# Substitutions in a minibinder against a LysR family regulator

The target is a LysR family transcriptional regulator from Methylobacterium.

Target sequence: MATIAILIGTQAGARLLAAASEREAALSAETFLLRLPVRTLPAPLWVQCADPAVSGRLTGYLNALQDEQVRERDARVRRA

Starting binder: SELEIEKRLKVKSMDEAIDKVNKLIKRIMSEGGMILPSNSIRVEDGEIIITFIVLKDGKIRRAKIRIRQ

A model of the two together, with the target as the first chain:
Amino acid sequence: MATIAILIGTQAGARLLAAASEREAALSAETFLLRLPVRTLPAPLWVQCADPAVSGRLTGYLNALQDEQVRERDARVRRA
Amino acid sequence: SELEIEKRLKVKSMDEAIDKVNKLIKRIMSEGGMILPSNSIRVEDGEIIITFIVLKDGKIRRAKIRIRQ
Repeated sequence: MATIAILIGTQAGARLLAAASEREAALSAETFLLRLPVRTLPAPLWVQCADPAVSGRLTGYLNALQDEQVRERDARVRRA
Repeated sequence: SELEIEKRLKVKSMDEAIDKVNKLIKRIMSEGGMILPSNSIRVEDGEIIITFIVLKDGKIRRAKIRIRQ
């Protein structure tokens, strides 16, 4: 029943989000990540919520997604 | 030299709380502040307590927001 409040941020900005579950929190935070300009990446992400295990999992997940975005960007530049 | 600023919010919903906190964050950033990664969220006595650290004009300030529904 708990609402999960998360604070997600980079050096470029921060945003408070709320979700009904860890999965919904991850999807909302992914949307925040996808709005960052790709050319400014990598921009290390941090995620904070009341449960440190959830914070760690979300932080790890989002930074792994960013690494993939950077890898795909760099592959496109090399093909151009 | 650290200065603590505390705000107490009474809200009717989590959506109102989220809106108010994000407006505060946006204002801080529009004034040249940066929110550092040293922050916390905890729940105490039915309140959500958010602490974040703001760097602005070479000074560090701690903002603490207490949210009660």

All structures here, and all verdicts on whether binding rises, falls or holds, are computed rather than measured.

## Design 1: N22K and I25F

Let's start with N22K and I25F: predicted binding falls far below that of the template, meaning the best design so far, here the starting binder. In the template's first helix, N22 hydrogen-bonds to the backbone of target L16, and I25 rests against target A14. The variant has no reliable bound structure. Lysine may be too long to keep that bond, or phenylalanine too bulky for its spot.

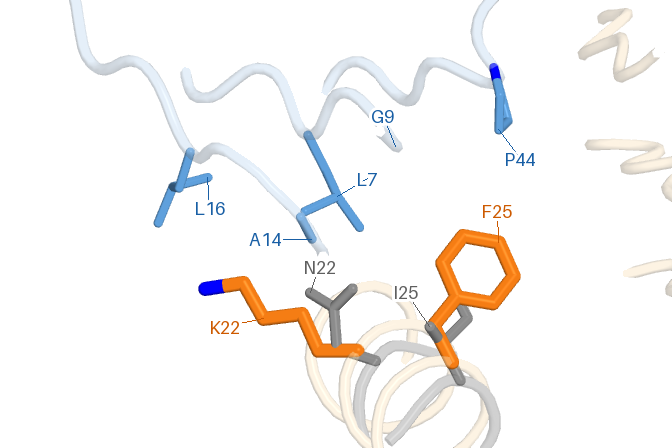
N22K and I25F near target L7, A14 and L16, with the old binder overlaid on the new pose (old side chains gray, new ones orange, target residues blue). Dashes in these pictures mark polar contacts in a single prediction; the text goes by what most predictions agree on, which may be fewer bonds.

## Design 2: P37R and I41L

With P37R and I41L in place, the binder is expected to bind less well. Arginine keeps proline's contact with target W46. Leucine, like isoleucine, meets target I6, Q48 and C49, but trades L7 for A5 and A50. Elsewhere, binder M29 loses target G13 and binder N39 loses target L7, suggesting that these loop changes shift how the binder sits.

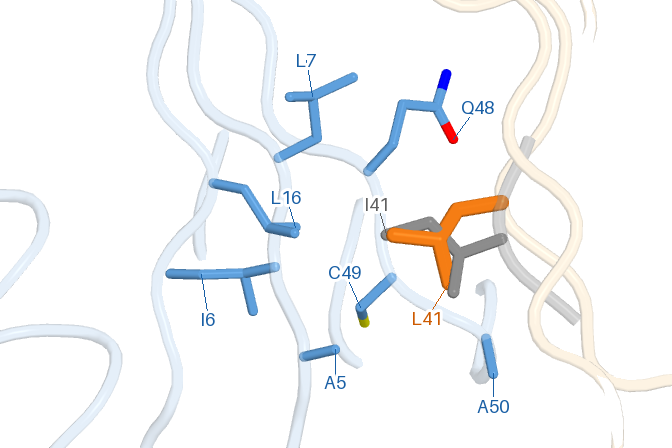
I41L among target A5, I6, L7, Q48, C49 and A50.

## Design 3: P37I

Swapped into the template alone, P37I impairs predicted binding. Proline lies against target W46, whereas the isoleucine variant cannot be placed with confidence. Since both side chains are nonpolar, proline probably offers something more: its ring restrains the backbone and stacks well on aromatic faces.

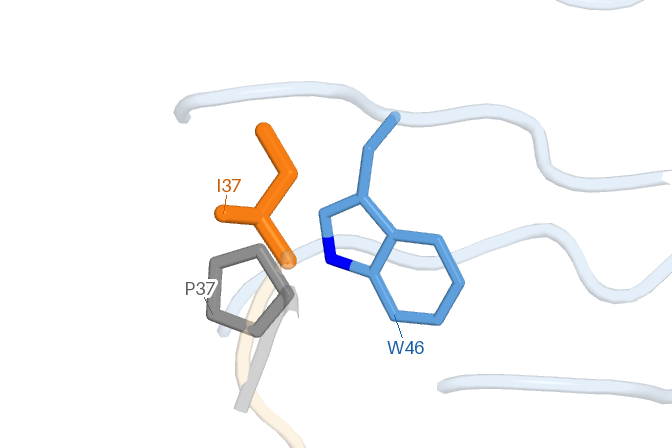
P37I beside target W46.

## Design 4: V21A and I25M

The design with V21A and I25M is predicted to underperform the template. Binder V21 and I25 normally cover target L16 and A14, respectively, and their replacements' contacts are uncertain. Alanine could leave a gap, while flexible methionine could fit less snugly than isoleucine.

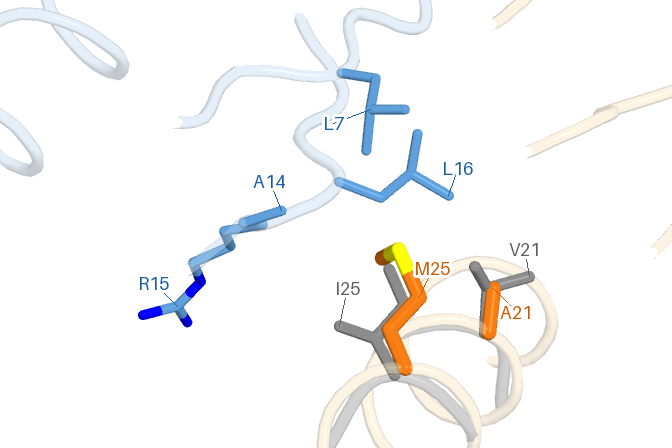
V21A and I25M near target L7, A14, R15 and L16.

## Design 5: I18M and I41M

Next come I18M and I41M, which hurt modelled binding badly. In the template, I18 touches target L16 and A18, while I41 sits among target I6, L7, Q48 and C49. No dependable complex emerges with the methionines. They preserve hydrophobic character, so shape or flexibility may be the trouble at either site.

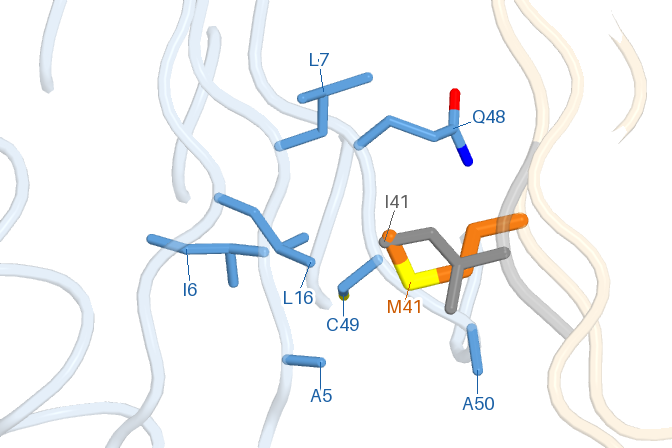
I41M with target A5, I6, L7, L16 and Q48 to A50.

## Design 6: P37I and N39K

With P37I and N39K, computed binding is far weaker. Both original residues contact target W46, and N39 also reaches target L7. The variant's placement is unresolved. P37I is already unfavorable alone, and a lysine charge near those hydrophobic groups may add to the cost.

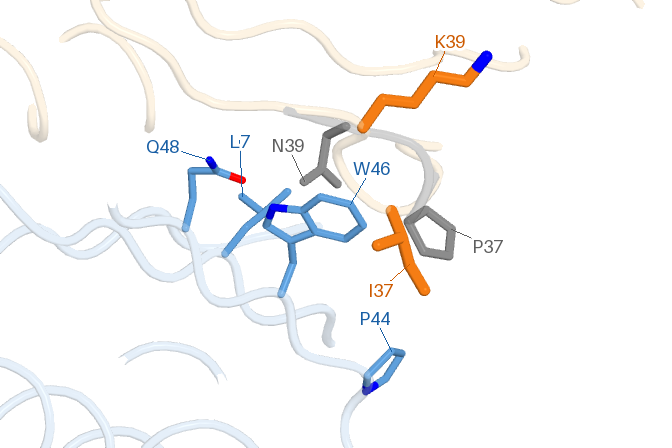
P37I and N39K near target L7, P44, W46 and Q48.

## Design 7: M29R and P37E

Putting M29R and P37E into the template sharply reduces predicted binding. Binder M29 ordinarily lies over target A12 and G13, and P37 against target W46. There is no trustworthy structure to compare them with. Losing proline is a reasonable suspect given design 3, although this pair cannot separate the two effects.

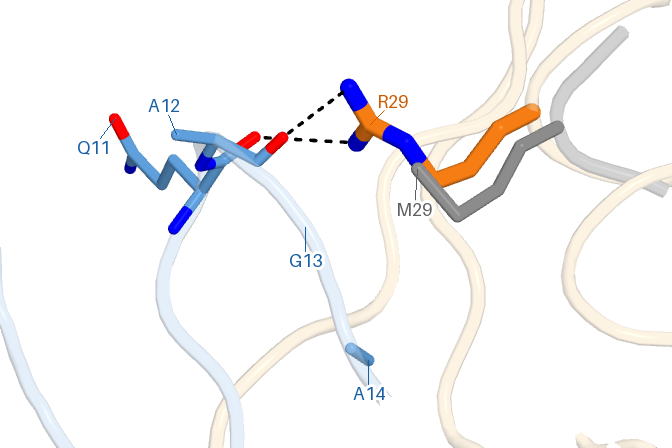
M29R beside target Q11, A12, G13 and A14.

## Design 8: I18A and I41F

Assessed together, I18A and I41F give about the same predicted binding as the template, which stays unchanged. Alanine keeps contact with target L16 but no longer reaches target A18. Phenylalanine retains target Q48 and C49 while exchanging I6 and L7 for A5 and A50. Binder M14 also loses target T3. Both substitutions could be neutral, or their effects could cancel.

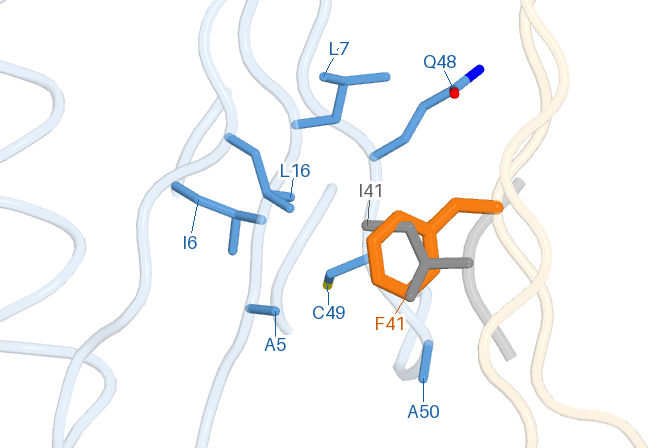
I41F among target A5, I6, L7, Q48, C49 and A50.

## Design 9: M29R and I41P

Now take M29R and I41P: they help predicted binding, and this design becomes the template. Arginine hydrogen-bonds to the backbone of target A12 and stays against G13. Proline gives up target I6 and L7, picks up A5, and keeps Q48 and C49.

The neighboring loop changes too. Binder N39 loses target L7 and W46, but the backbone of binder S38 gains a hydrogen bond to target Q48, and binder S40 gains one to the backbone of target C49. Proline may hold the loop in a shape that suits this stretch.

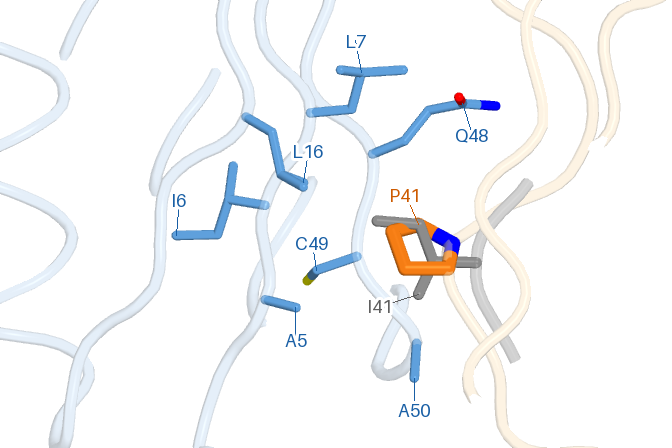
I41P with target A5, I6, L7, L16 and Q48 to A50.

## Design 10: R29M

With R29M, the binder is expected to bind better, and the reversion is carried forward. Methionine keeps the contact with target G13 but loses the hydrogen bond to target A12, so the contacts don't explain the gain. The new template differs from the start only by I41P, which isolates that proline as beneficial.

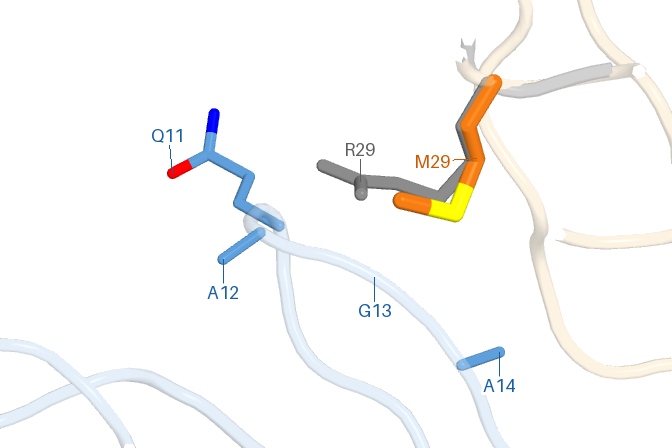
R29M beside target Q11, A12, G13 and A14.

## Design 11: L36W and N39Q

Introduced into the template, L36W and N39Q severely impair modelled binding. Binder L36 only grazes target W46, as N39 does target Q48, and the variant lacks a convincing bound arrangement. Such light contacts don't account for the drop, though tryptophan's bulk might disturb the binder's strand or its approach to the target.

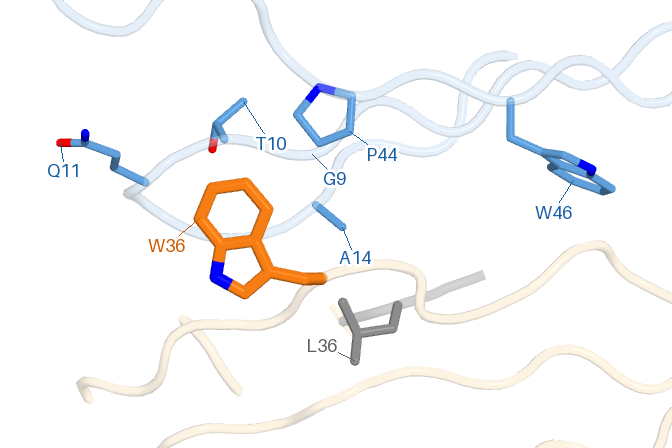
L36W near target G9, T10, Q11, A14, P44 and W46.

## Design 12: I18F and I50Y

The I18F and I50Y design falls far short of the template in predicted binding. Both isoleucines press on target L16, one from the helix and one from a strand. Where the aromatic rings would sit is uncertain, but together they could overcrowd that leucine.

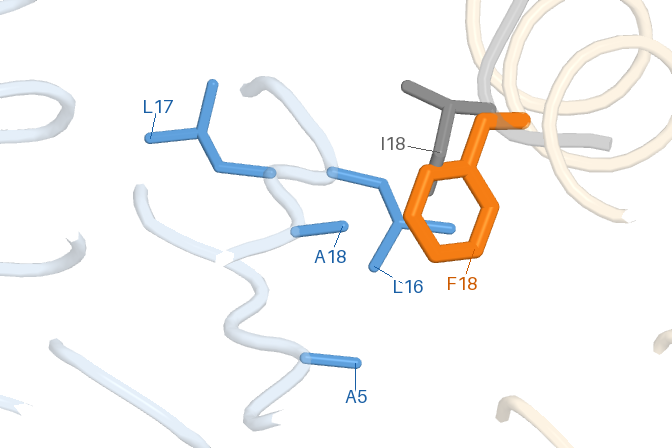
I18F near target A5, L16, L17 and A18.

## Design 13: M14T

Consider M14T, which leaves predicted binding essentially unchanged and is not kept. Methionine brushes target T3 and A18, and threonine brushes target A2 and A18. This looks like a peripheral position with little to lose.

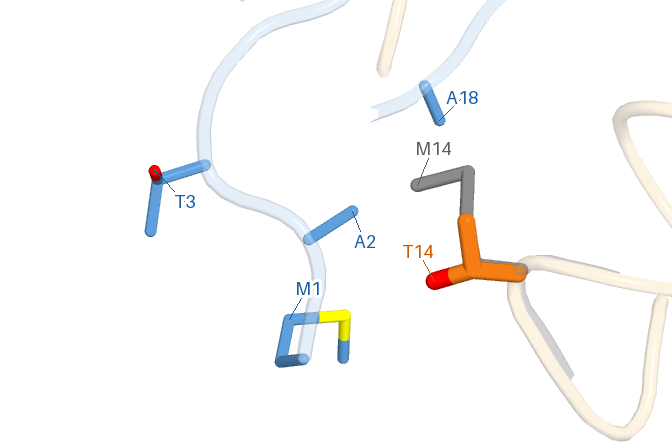
M14T beside target M1, A2, T3 and A18.

## Design 14: M14T and P37T

With both M14T and P37T, expected binding is much worse. Binder M14 has only marginal contacts, whereas P37 rests on target W46 and Q48. The variant cannot be positioned reliably. Because M14T alone is neutral, the loss points to P37T, perhaps through poorer ring packing or a looser loop.

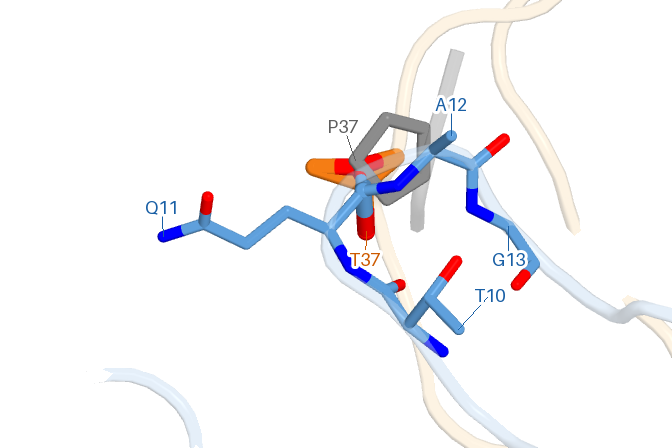
P37T with target T10, Q11, A12 and G13, the old binder overlaid on the new pose.

## Design 15: I18E and K26E

Swapping in I18E and K26E boosts predicted binding, and both join the template. E18 gives up isoleucine's contact with target L16, but stays against target A18 and hydrogen-bonds to its backbone. K26 has no steady partner, while E26 forms a salt bridge with target R15. Binder M14 also settles against target A18.

Both make chemical sense: a carboxylate can accept a bond from a backbone NH, and the charge reversal complements arginine. Neither is tested alone, so the credit belongs to the pair.

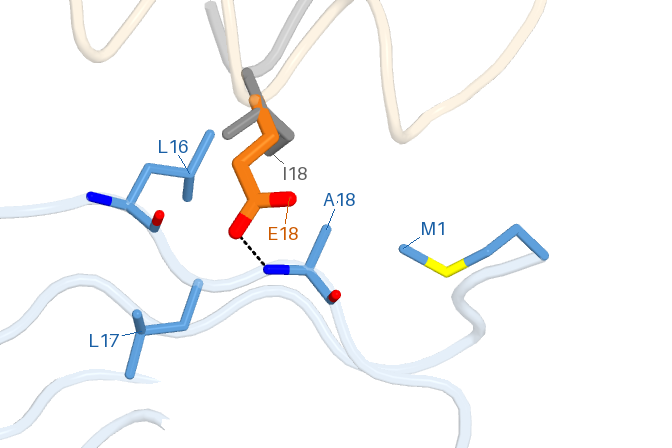
I18E near target M1, L16, L17 and A18.

## Design 16: N39E and S40V

With N39E and S40V, the binder is predicted to perform like the template, so neither is retained. Position 39 still only skims target Q48. Valine turns serine's glancing contacts with target Q48 and C49 into packing and adds A50. Binder P37 gains target Q48, but P41 loses target C49, so the loop may simply be redistributing its contacts.

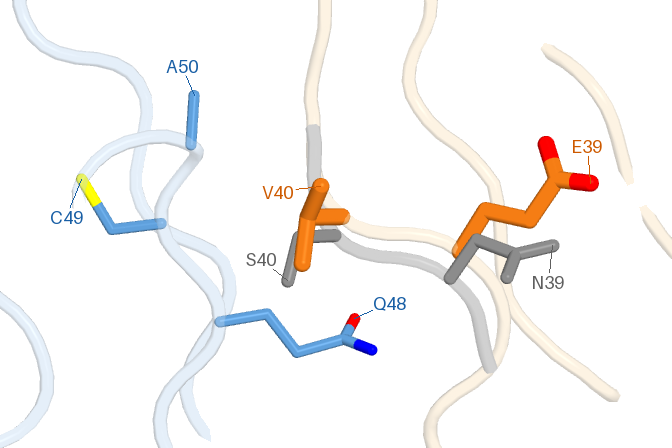
N39E and S40V beside target Q48, C49 and A50.

## The final design: I18E, K26E and I41P

Design 15 is the best overall, with predicted binding far better than the start and a confidently modelled interface.

Final sequence: SELEIEKRLKVKSMDEAEDKVNKLIERIMSEGGMILPSNSPRVEDGEIIITFIVLKDGKIRRAKIRIRQ

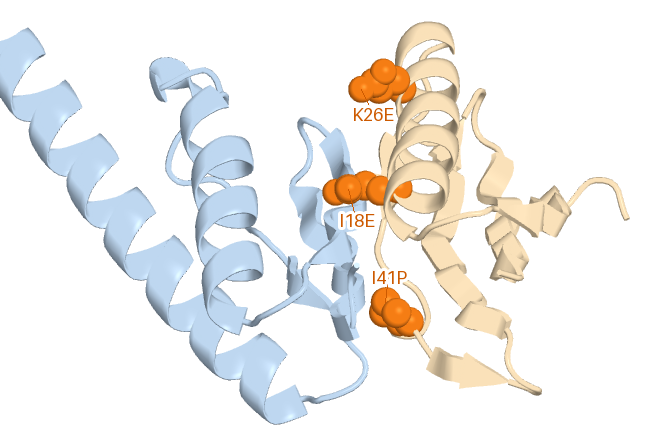
The final complex, with the target pale blue, the binder pale orange, and the I18E, K26E and I41P side chains as orange spheres.

## What this target wants from a binder

Along the target strand from G13 to A18, the predictions favor a helix that mixes nonpolar packing with well-placed polar groups. Binder V21, I25 and M29 cover target L16, A14 and G13, respectively. Binder N22 and E18 hydrogen-bond to the target backbone, and acidic E26 pairs with target R15. From the binder's strands, I35 and F52 add hydrophobic contacts with target A14 and L7.

In the binder's loop, the predictions favor two prolines: P37 against target W46, and P41 against target A5, Q48 and C49. Between them, the S38 backbone bonds to target Q48. Binder position 14 tolerates threonine, and N39E with S40V makes little difference.

Avoid replacing P37, since every design that does so fares worse, and prefer methionine to arginine at 29. The predictions also disfavor paired aromatics at 18 and 50, paired methionines at 18 and 41, N22K with I25F, V21A with I25M, and L36W with N39Q, although those results do not single out either member of a pair.